The starting design is a 76-residue minibinder that lays its third helix across an iron-sulfur cluster carrier protein. All structures and binding effects described here are computed predictions, with no measurements behind them.

Target sequence: MAETITADMIIHDVVTRHPATVKVFHGHGLPCTACAVGSRESIAGGARTHRFAPEKLDILIKDLNAAANGQPTSVAPKKAPVGRGVPLQMSTASPDRKIKQVIAVMSGKGGVGKSLVTGLLAVSLRRQGMRVGILDGDITGPSIARMFGTRGQPNKSVSGGIDPLSSRGGIKVMSMNMFLENESDPVVWRGPMISSALKQFYSDVDWGELDYLLVDLPPGTSDAPMTVMQSLPVDGIIIVSSPQMLATMVVMKCINMVRQLKGIIVGVVENMAYFQTPEGERYEIFGPSNGTELVNMTGAPLLAQLPIDPALTTLCDAGRVEEYHAEAYDLLAGNFINTLKIKRASALRTCGSSRCPSKSR

Starting design: SLLDKIIREVRSLMDDENNDEKIREIMRFLREKLGDDDDDDDDDDYDPQAQLAFIRFRAILLDDDEKEELLKFIQQ

Backbone model:
């Protein structure tokens, strides 16, 4: 028998244990609390903030439990097929997914190697024994599916969702581009399409148990990455940048956007910070790397400074990114794990004082 | 397969700009069947290849009865 959801449970915990409940919260008018980055608000707290009548809260709780058990809900008549031929038991696939940490990866502009950093962070986490998935929402960058050699189109799972593709190393991958007829054709995806697809992939892909789901956001600080972060239960954000002249200002724009969402910034990654020769000599080809300035100006931890490595282009083109080794990426993974632990512990102490992220109310 | 038939029919519709309203109706049908809570977009500006991919991944989630219903809807 599935877990019973009660009003005192934390919204974020409910949606991570039962991804199908994301749509229920949105349908009841609680998208800001259900998908808010780093939110630790209870269901009762969110209902109170949005001035739910007691009857509306009761309906919400019933719908959440129905969705967690794969049953039709009163708010989502679109999930109940017209002319019903689907037994309630056939919709149980979604409630069993367990994703412990959802990490968004963003950048203020394209061309900083965000998708590559996302992929290599996943590889480094996987080497440490973590269960890792990648949800690729950046169709303008290098294809994560191609980097990992995950070919083919996803199929319907036995349990009624969609099976993600798996890399040779066991990383689960889902990308909007996996459904294109021709991967090489230029395709324009509009922001609402991207956010709708990513929300659905979070809820309806059979990810299994994951320690981390890395979400490679659309680049920039426009409405598209913001909407995605509002639609998914993001636990932390990594900002990827480069040593270009305006990079610090672009990083500040990302940080300000995340702060508006009351999200948790894990830290900043400076990619393309140096070229390293086989002999260990470092050259700052794209200008001076300024990790201290980034930290001072932004107030965000610097998780890593990553090299330019020509071997990566060859490996990625061959779908062999998992064969890449560099100490810098092991350091990135270690710093990411430790910093996220610290930031999560701080967030929990705030909630433990009966002050959730919405405590300013 | 039913999915393959659906995709062939949608692709055929997309070859003719006169069918843009039908494509929007197919997108709406899928949105309603799958319980998507917020996307009532007018997608006249959407890339046809993106639309086809979007239809494909959503149609995968339908069971066989729902796929048959969609196919009938497409064919009128």

Binder residues A50, A53, F54 and F57 cover a hydrophobic patch formed by target F179, W189, M193, A197 and F201. The acidic loop before this helix reaches target S196 and K199, while binder R11 and R56 pair with target E181. Unless marked otherwise, residues numbered up to 76 are the binder's and higher ones are the target's. Each variant is built on and compared with the baseline, the best design so far.

## Variant 1: G35E+I60Y

Loop residue G35 only brushes K78 and K79, while I60, in helix 3, rests against K156 and F179. Before this pair goes on an order sheet, is it predicted to hurt binding?

Yes, predicted binding suffers. Y60 hydrogen-bonds to the backbone of P154 and K156, but E35 finds no partner, and contacts from R56 to Q153 and L61 to G161 are lost. The bulky ring may displace its neighbours, or the loop may miss glycine's flexibility.

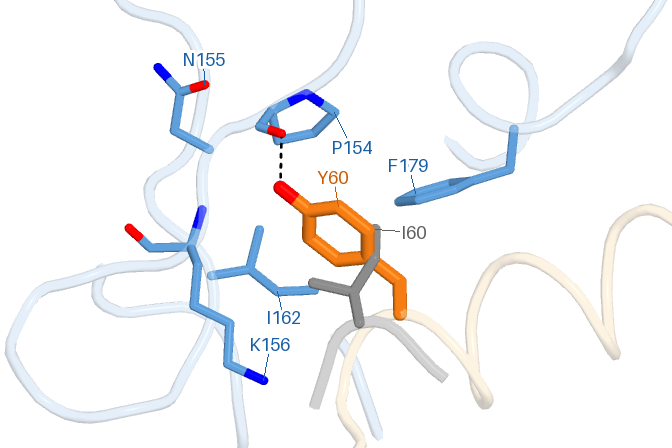
I60Y beside target P154, K156 and F179, with the old side chain gray, the new one orange and target residues blue. Each close-up shows one of several predicted models, with close polar atoms joined by dashes; the text follows the consensus of the predictions, so the two can differ.

## Variant 2: D36G+D45N+D47N+E69K

In the acidic loop, D36 hydrogen-bonds to S196, D45 grazes R190, and D47 lies against V187 and hydrogen-bonds to the V188 backbone. E69, in helix 4, has no regular partner. How does this set change predicted affinity?

It probably lowers it. G36 and N47 lose those hydrogen bonds, while N45 and K69 engage nothing. Aspartate accepts hydrogen bonds well, so the loop may have lost useful anchors.

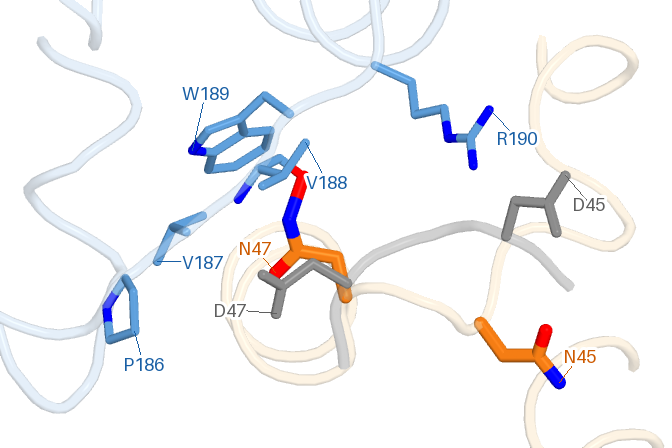
D47N and D45N near target V187, V188 and R190.

## Variant 3: D41F+L61I

D41 sits against P192 from the loop, and L61, at the end of helix 3, touches G161, I162, Q200 and D204. Up, down or flat: predicted binding after these replacements?

Up, and this becomes the baseline. F41 covers both P192 and M193, a nonpolar surface that plausibly suits a ring better than a carboxylate. I61 keeps G161 and I162, while R58 trades its hydrogen bonds for a salt bridge with D204. Neither replacement is tested alone, so the credit is shared.

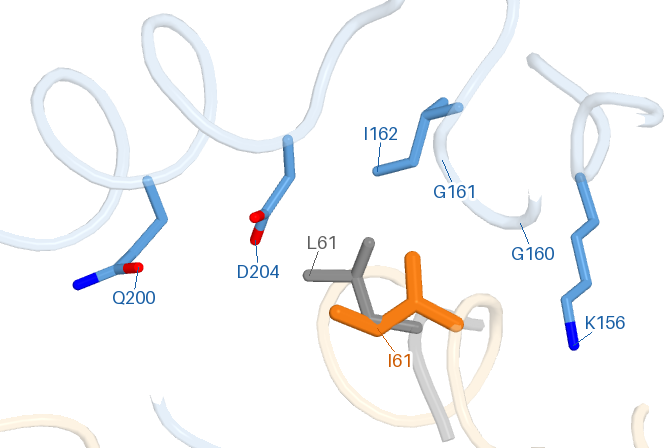
L61I among target G161, I162, Q200 and D204.

## Variant 4: D36Y+D38L+A53V+F57V

D36 now just grazes Q200, while D38 bonds to S196 and K199. A53 nestles against F179, L180 and W189, and F57 spans I162, F179, A197, Q200 and F201. Is this combination likely to strengthen binding?

No, it is predicted to weaken it. The binder moves, and although Y36 hydrogen-bonds to Q200, both D37 and position 38 lose their salt bridges to K199. V53 gains no partners, and V57 retains only F179 and F201. The loosened loop is one plausible cause.

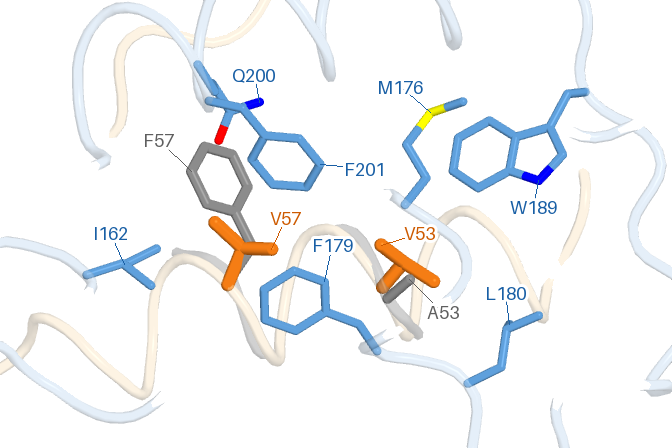
F57V and A53V near target F179, W189 and F201, with the old binder overlaid on the new pose.

## Variant 5: L34Y+D47M+L52V+K67R

L34, in helix 2, touches R84, D47 holds the V188 backbone, and L52 leans on E181. K67, in helix 4, lies near the similarly positive K156. How would these replacements change the modelled interaction?

They would weaken it greatly. The binder repositions, Y34 and V52 lose their predecessors' partners, and R67 preserves the charge conflict. M47 still touches V187 and V188, but its side chain cannot replace aspartate's hydrogen bond, a loss shared with variant 2 that may matter in both.

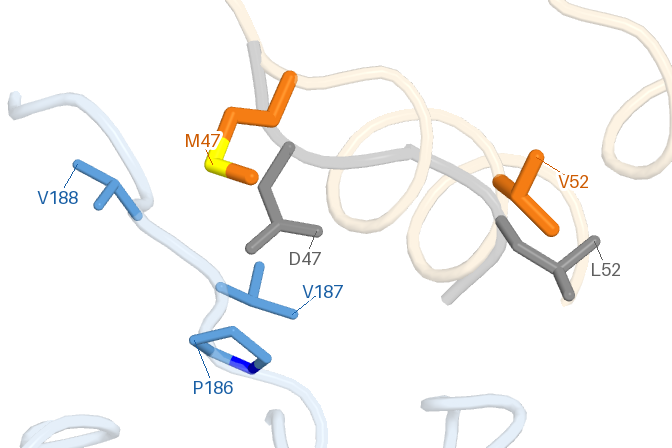
D47M and L52V with target P186, V187 and V188, the old binder overlaid on the new pose.

## Variant 6: R56M+R58Y+I60T+K67E

R56 engages Q153, F179 and E181, and R58 meets Q200 and D204. I60 lies against N155, K156 and I162, with K67 near K156. Is this set expected to hurt binding?

Yes, predicted binding suffers badly, and no reliable bound arrangement emerges. That leaves no contacts to explain the result, though removing two salt-bridging arginines and a nonpolar side chain from one helix could be too much.

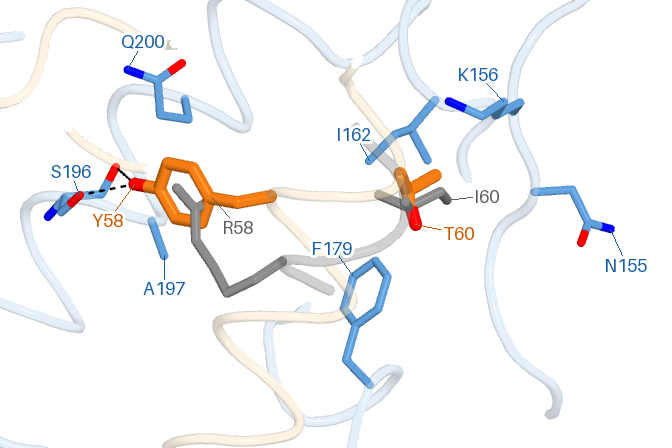
I60T and R58Y with target K156, I162, S196 and Q200.

## Variant 7: Q49R+F57M+I60M+I61L

Along helix 3, Q49 touches V187, F57 covers the F179 and F201 patch, I60 meets N155, K156 and I162, and I61 meets G161 and I162. How does this set change predicted affinity?

It probably leaves it about unchanged, so the baseline stays. R49 adds D185, M57 keeps F179, A197 and F201, M60 reaches F179, and L61 regains Q200 and D204. The D37 and R58 salt bridges disappear, so gains and losses may cancel.

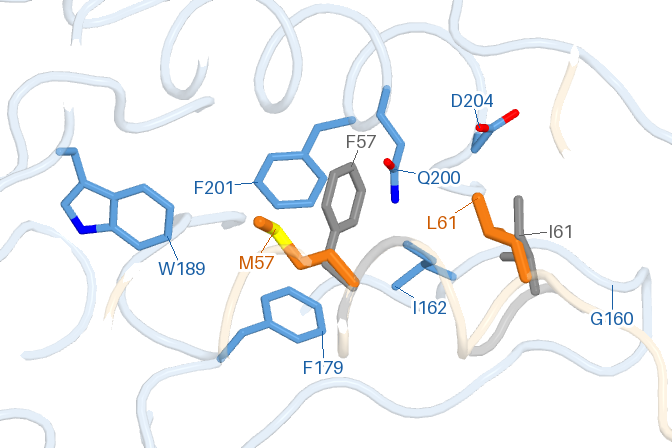
I61L and F57M near target I162, F179, F201 and D204, with the old binder overlaid on the new pose.

## Variant 8: I7V+R11N

Both positions lie in helix 1, where I7 skims E181 and R11 forms a salt bridge with it. Up, down or flat: predicted binding after this pair?

Down. V7 behaves much like isoleucine, but N11 is short and uncharged and no longer reaches E181. The missing salt bridge is the likelier cause.

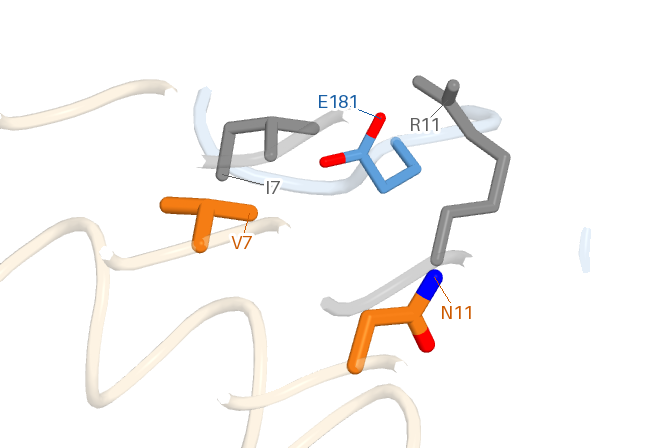
I7V and R11N near target E181.

## Variant 9: R11L+G35W+I60D+L62Y

R11 pairs with E181, G35 has no lasting contact, and I60 lies against N155, K156 and I162. Just past helix 3, the L62 backbone hydrogen-bonds to K156. Is this set likely to strengthen binding?

No, it is predicted to weaken it severely, and the complex cannot be modelled with confidence. No contacts are available to explain why, but losing R11 and placing a charge beside nonpolar I162 are reasonable suspects.

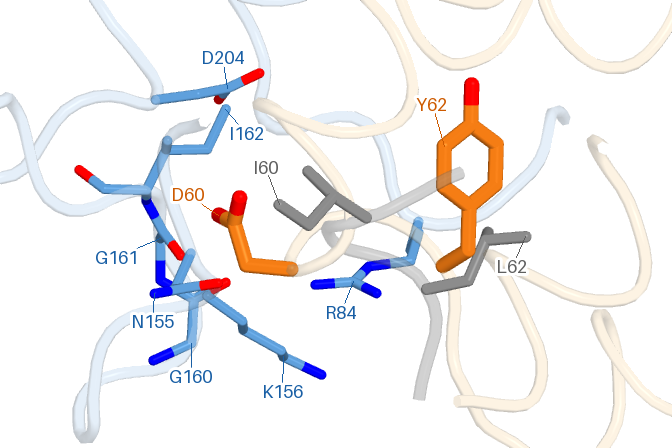
I60D and L62Y near target K156, G161 and I162, with the variant overlaid on the earlier design's pose.

## Variant 10: G35A+D37P

G35 is free of the target, whereas D37 touches K79 and forms a salt bridge with K199. How would this pair change the modelled interaction?

It would weaken it. Neither new residue holds the target, and D38 lets go of S196. Besides removing a charge, the pair stiffens the backbone, which may keep the loop from settling against the target.

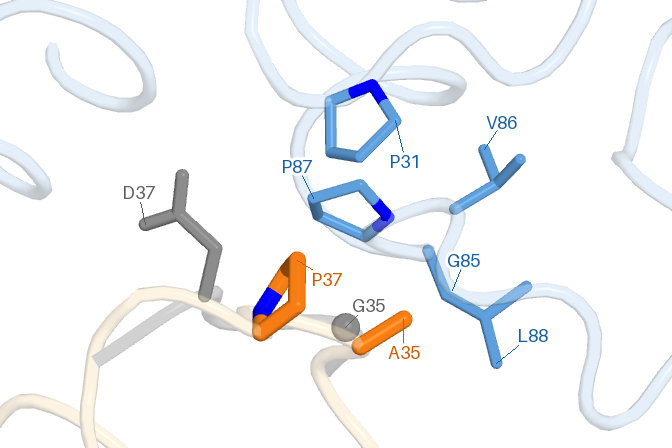
D37P and G35A near target P31, V86 and P87, with the old binder overlaid on the new pose.

## Variant 11: E32Y+D37V+D38W+R58H

E32, in helix 2, has no regular partner. D37 and D38 both pair with K199, D38 also bonds to S196, and R58 meets Q200 and D204. Before ordering this one, should we expect it to hurt binding?

Yes, predicted binding drops sharply. The binder sits differently, Y32, V37 and W38 make no lasting contact, and H58 hardly reaches Q200. Nonpolar side chains cannot offset the charge on K199, which probably contributes.

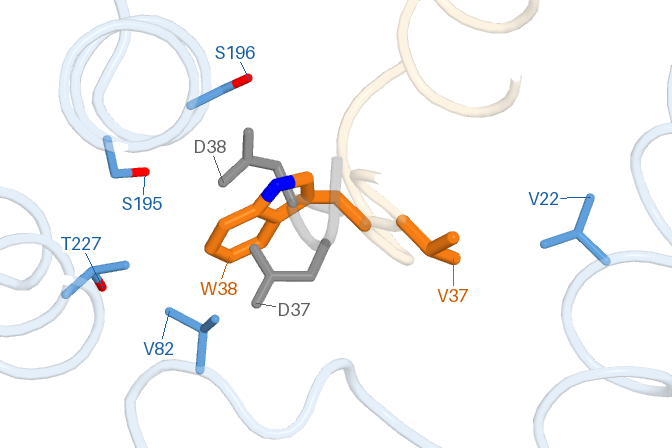
D38W and D37V near target V82, S195 and S196, with the old binder overlaid on the new pose.

## Variant 12: I60M+L62A

I60 rests on N155, K156 and I162, and L62 bonds to K156 through its backbone. How does this pair change predicted affinity?

It probably lowers it a great deal. M60 reaches F179 and A62 keeps the backbone bond, yet the binder shifts and D38 releases S196. These contacts explain little. Since variant 7 tolerates M60, suspicion falls on losing leucine, which may support the binder's own fold.

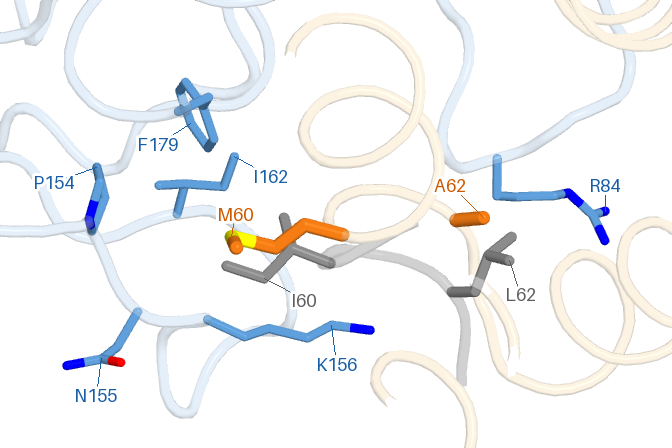
I60M and L62A beside target N155, K156, I162 and F179.

## Variant 13: Y46D+R58Y

Loop residue Y46 lies across R190 and M193, while R58 touches Q200 and pairs with D204. Up, down or flat: predicted binding after these replacements?

Down, by a wide margin. D46 gains a salt bridge with R190 and Y58 a hydrogen bond to S196, but D38 loses S196 and F57 loses A197. The small aspartate probably covers M193 less well than tyrosine, and a ring at 58 may fit poorly.

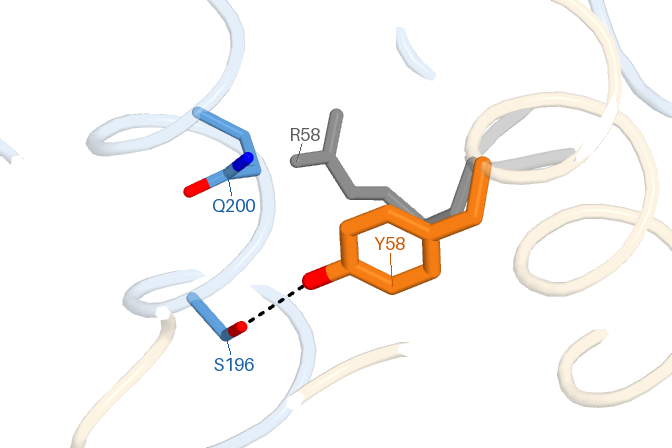
R58Y beside target S196 and Q200, with the old binder overlaid on the new pose.

## Variant 14: K5E+F57A+R58K+I60M

K5, in helix 1, has no regular partner. F57 covers the F179 and F201 patch, R58 meets Q200 and D204, and I60 meets N155, K156 and I162. Is this set likely to strengthen binding?

No, it is predicted to weaken it. A57 keeps only F179 and F201, while M60 extends to P154 and F179. K58 trades D204 for hydrogen bonds to S196, and E5 stays clear of the target. These mixed changes single out no cause.

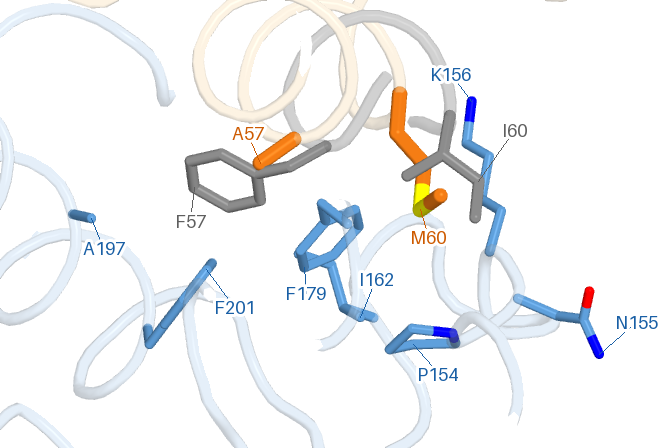
F57A and I60M among target P154, I162, F179 and F201.

## Variant 15: G35A+R58K

G35 makes no lasting contact, and R58 lies along Q200 while pairing with D204. How would this pair change the modelled interaction?

It would weaken it. A35 merely skims target V82, and K58 hydrogen-bonds to Q200 but misses D204. Lysine may suit this spot poorly, although variant 10 also carries G35A, so reduced loop flexibility is another candidate.

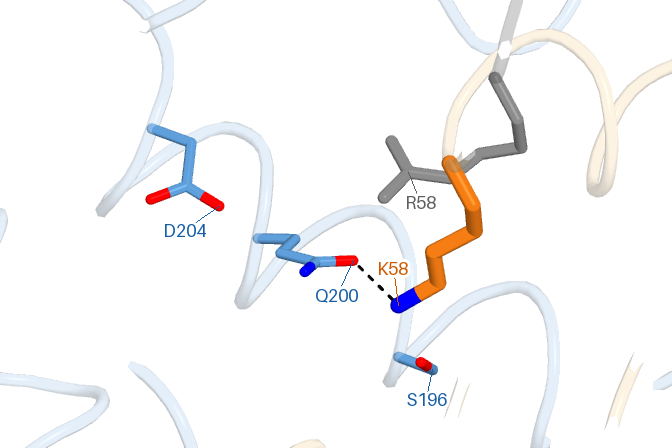
R58K beside target S196, Q200 and D204.

## Variant 16: F57A+R58M+I60M+K67Q

F57 covers the F179 and F201 patch, R58 meets Q200 and D204, and I60 meets N155, K156 and I162. K67 sits near the positive K156. Before this set goes on an order sheet, is it predicted to hurt binding?

No, it is predicted to help, and it becomes the baseline. A57 touches F179 and F201, M58 lies along Q200, and M60 stretches from P154 to F179 while its backbone bonds to K156. D36 takes over loop contacts with S196 and K199.

Variant 14 shares F57A and I60M, so the difference lies in M58, Q67 or the retained K5. Methionine may suit the surface at Q200, and neutral Q67 plausibly relieves repulsion from K156, but neither is isolated.

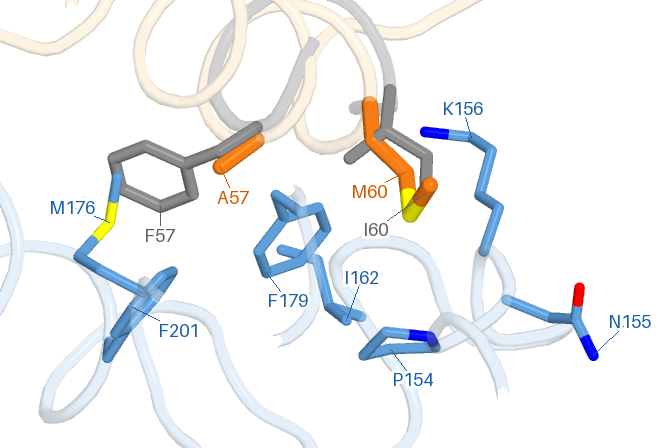
I60M and F57A among target P154, K156, I162, F179 and F201.

## What the target wants

The best design is variant 16, which carries D41F+F57A+R58M+I60M+L61I+K67Q. It has a confidently modelled interface and is predicted to bind far better than the start.

Final design: SLLDKIIREVRSLMDDENNDEKIREIMRFLREKLGDDDDDFDDDDYDPQAQLAFIRAMAMILDDDEQEELLKFIQQ

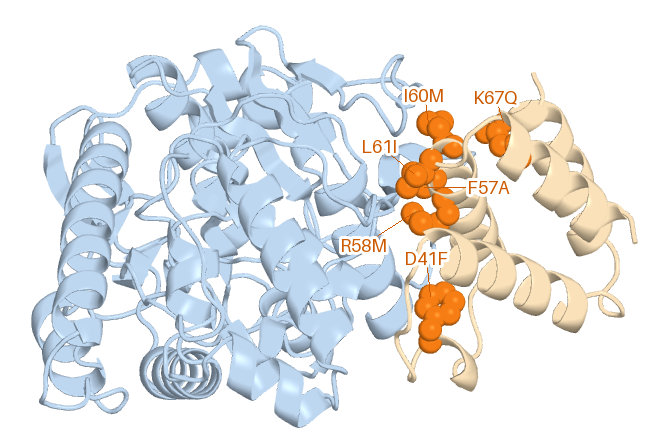
The final complex, with the target pale blue, the binder pale orange and side chains that differ from the start as orange spheres.

The predictions favor a largely nonpolar face on binder helix 3. A50, A53, F54 and A57 cover the target patch around F179, W189 and M193, while M60 and I61 reach I162. Position 57 need not be aromatic, although alanine succeeds in only one of its two combinations. Loop aromatics F41 and Y46 extend the coverage over target P192, M193 and R190.

Around this core, they favor binder R11 and R56 facing target E181, D47 at the V188 backbone, and a loop aspartate within reach of K199. Near target K156, they favor backbone hydrogen bonds from binder positions 60 to 62 and, tentatively, neutral glutamine at 67.

They disfavor stripping acids from positions 36 to 38, replacing G35 or L62, putting rings or lysine at 58, and putting tyrosine or small polar residues at 60. Because every variant combines replacements, these preferences are inferences from groups of changes.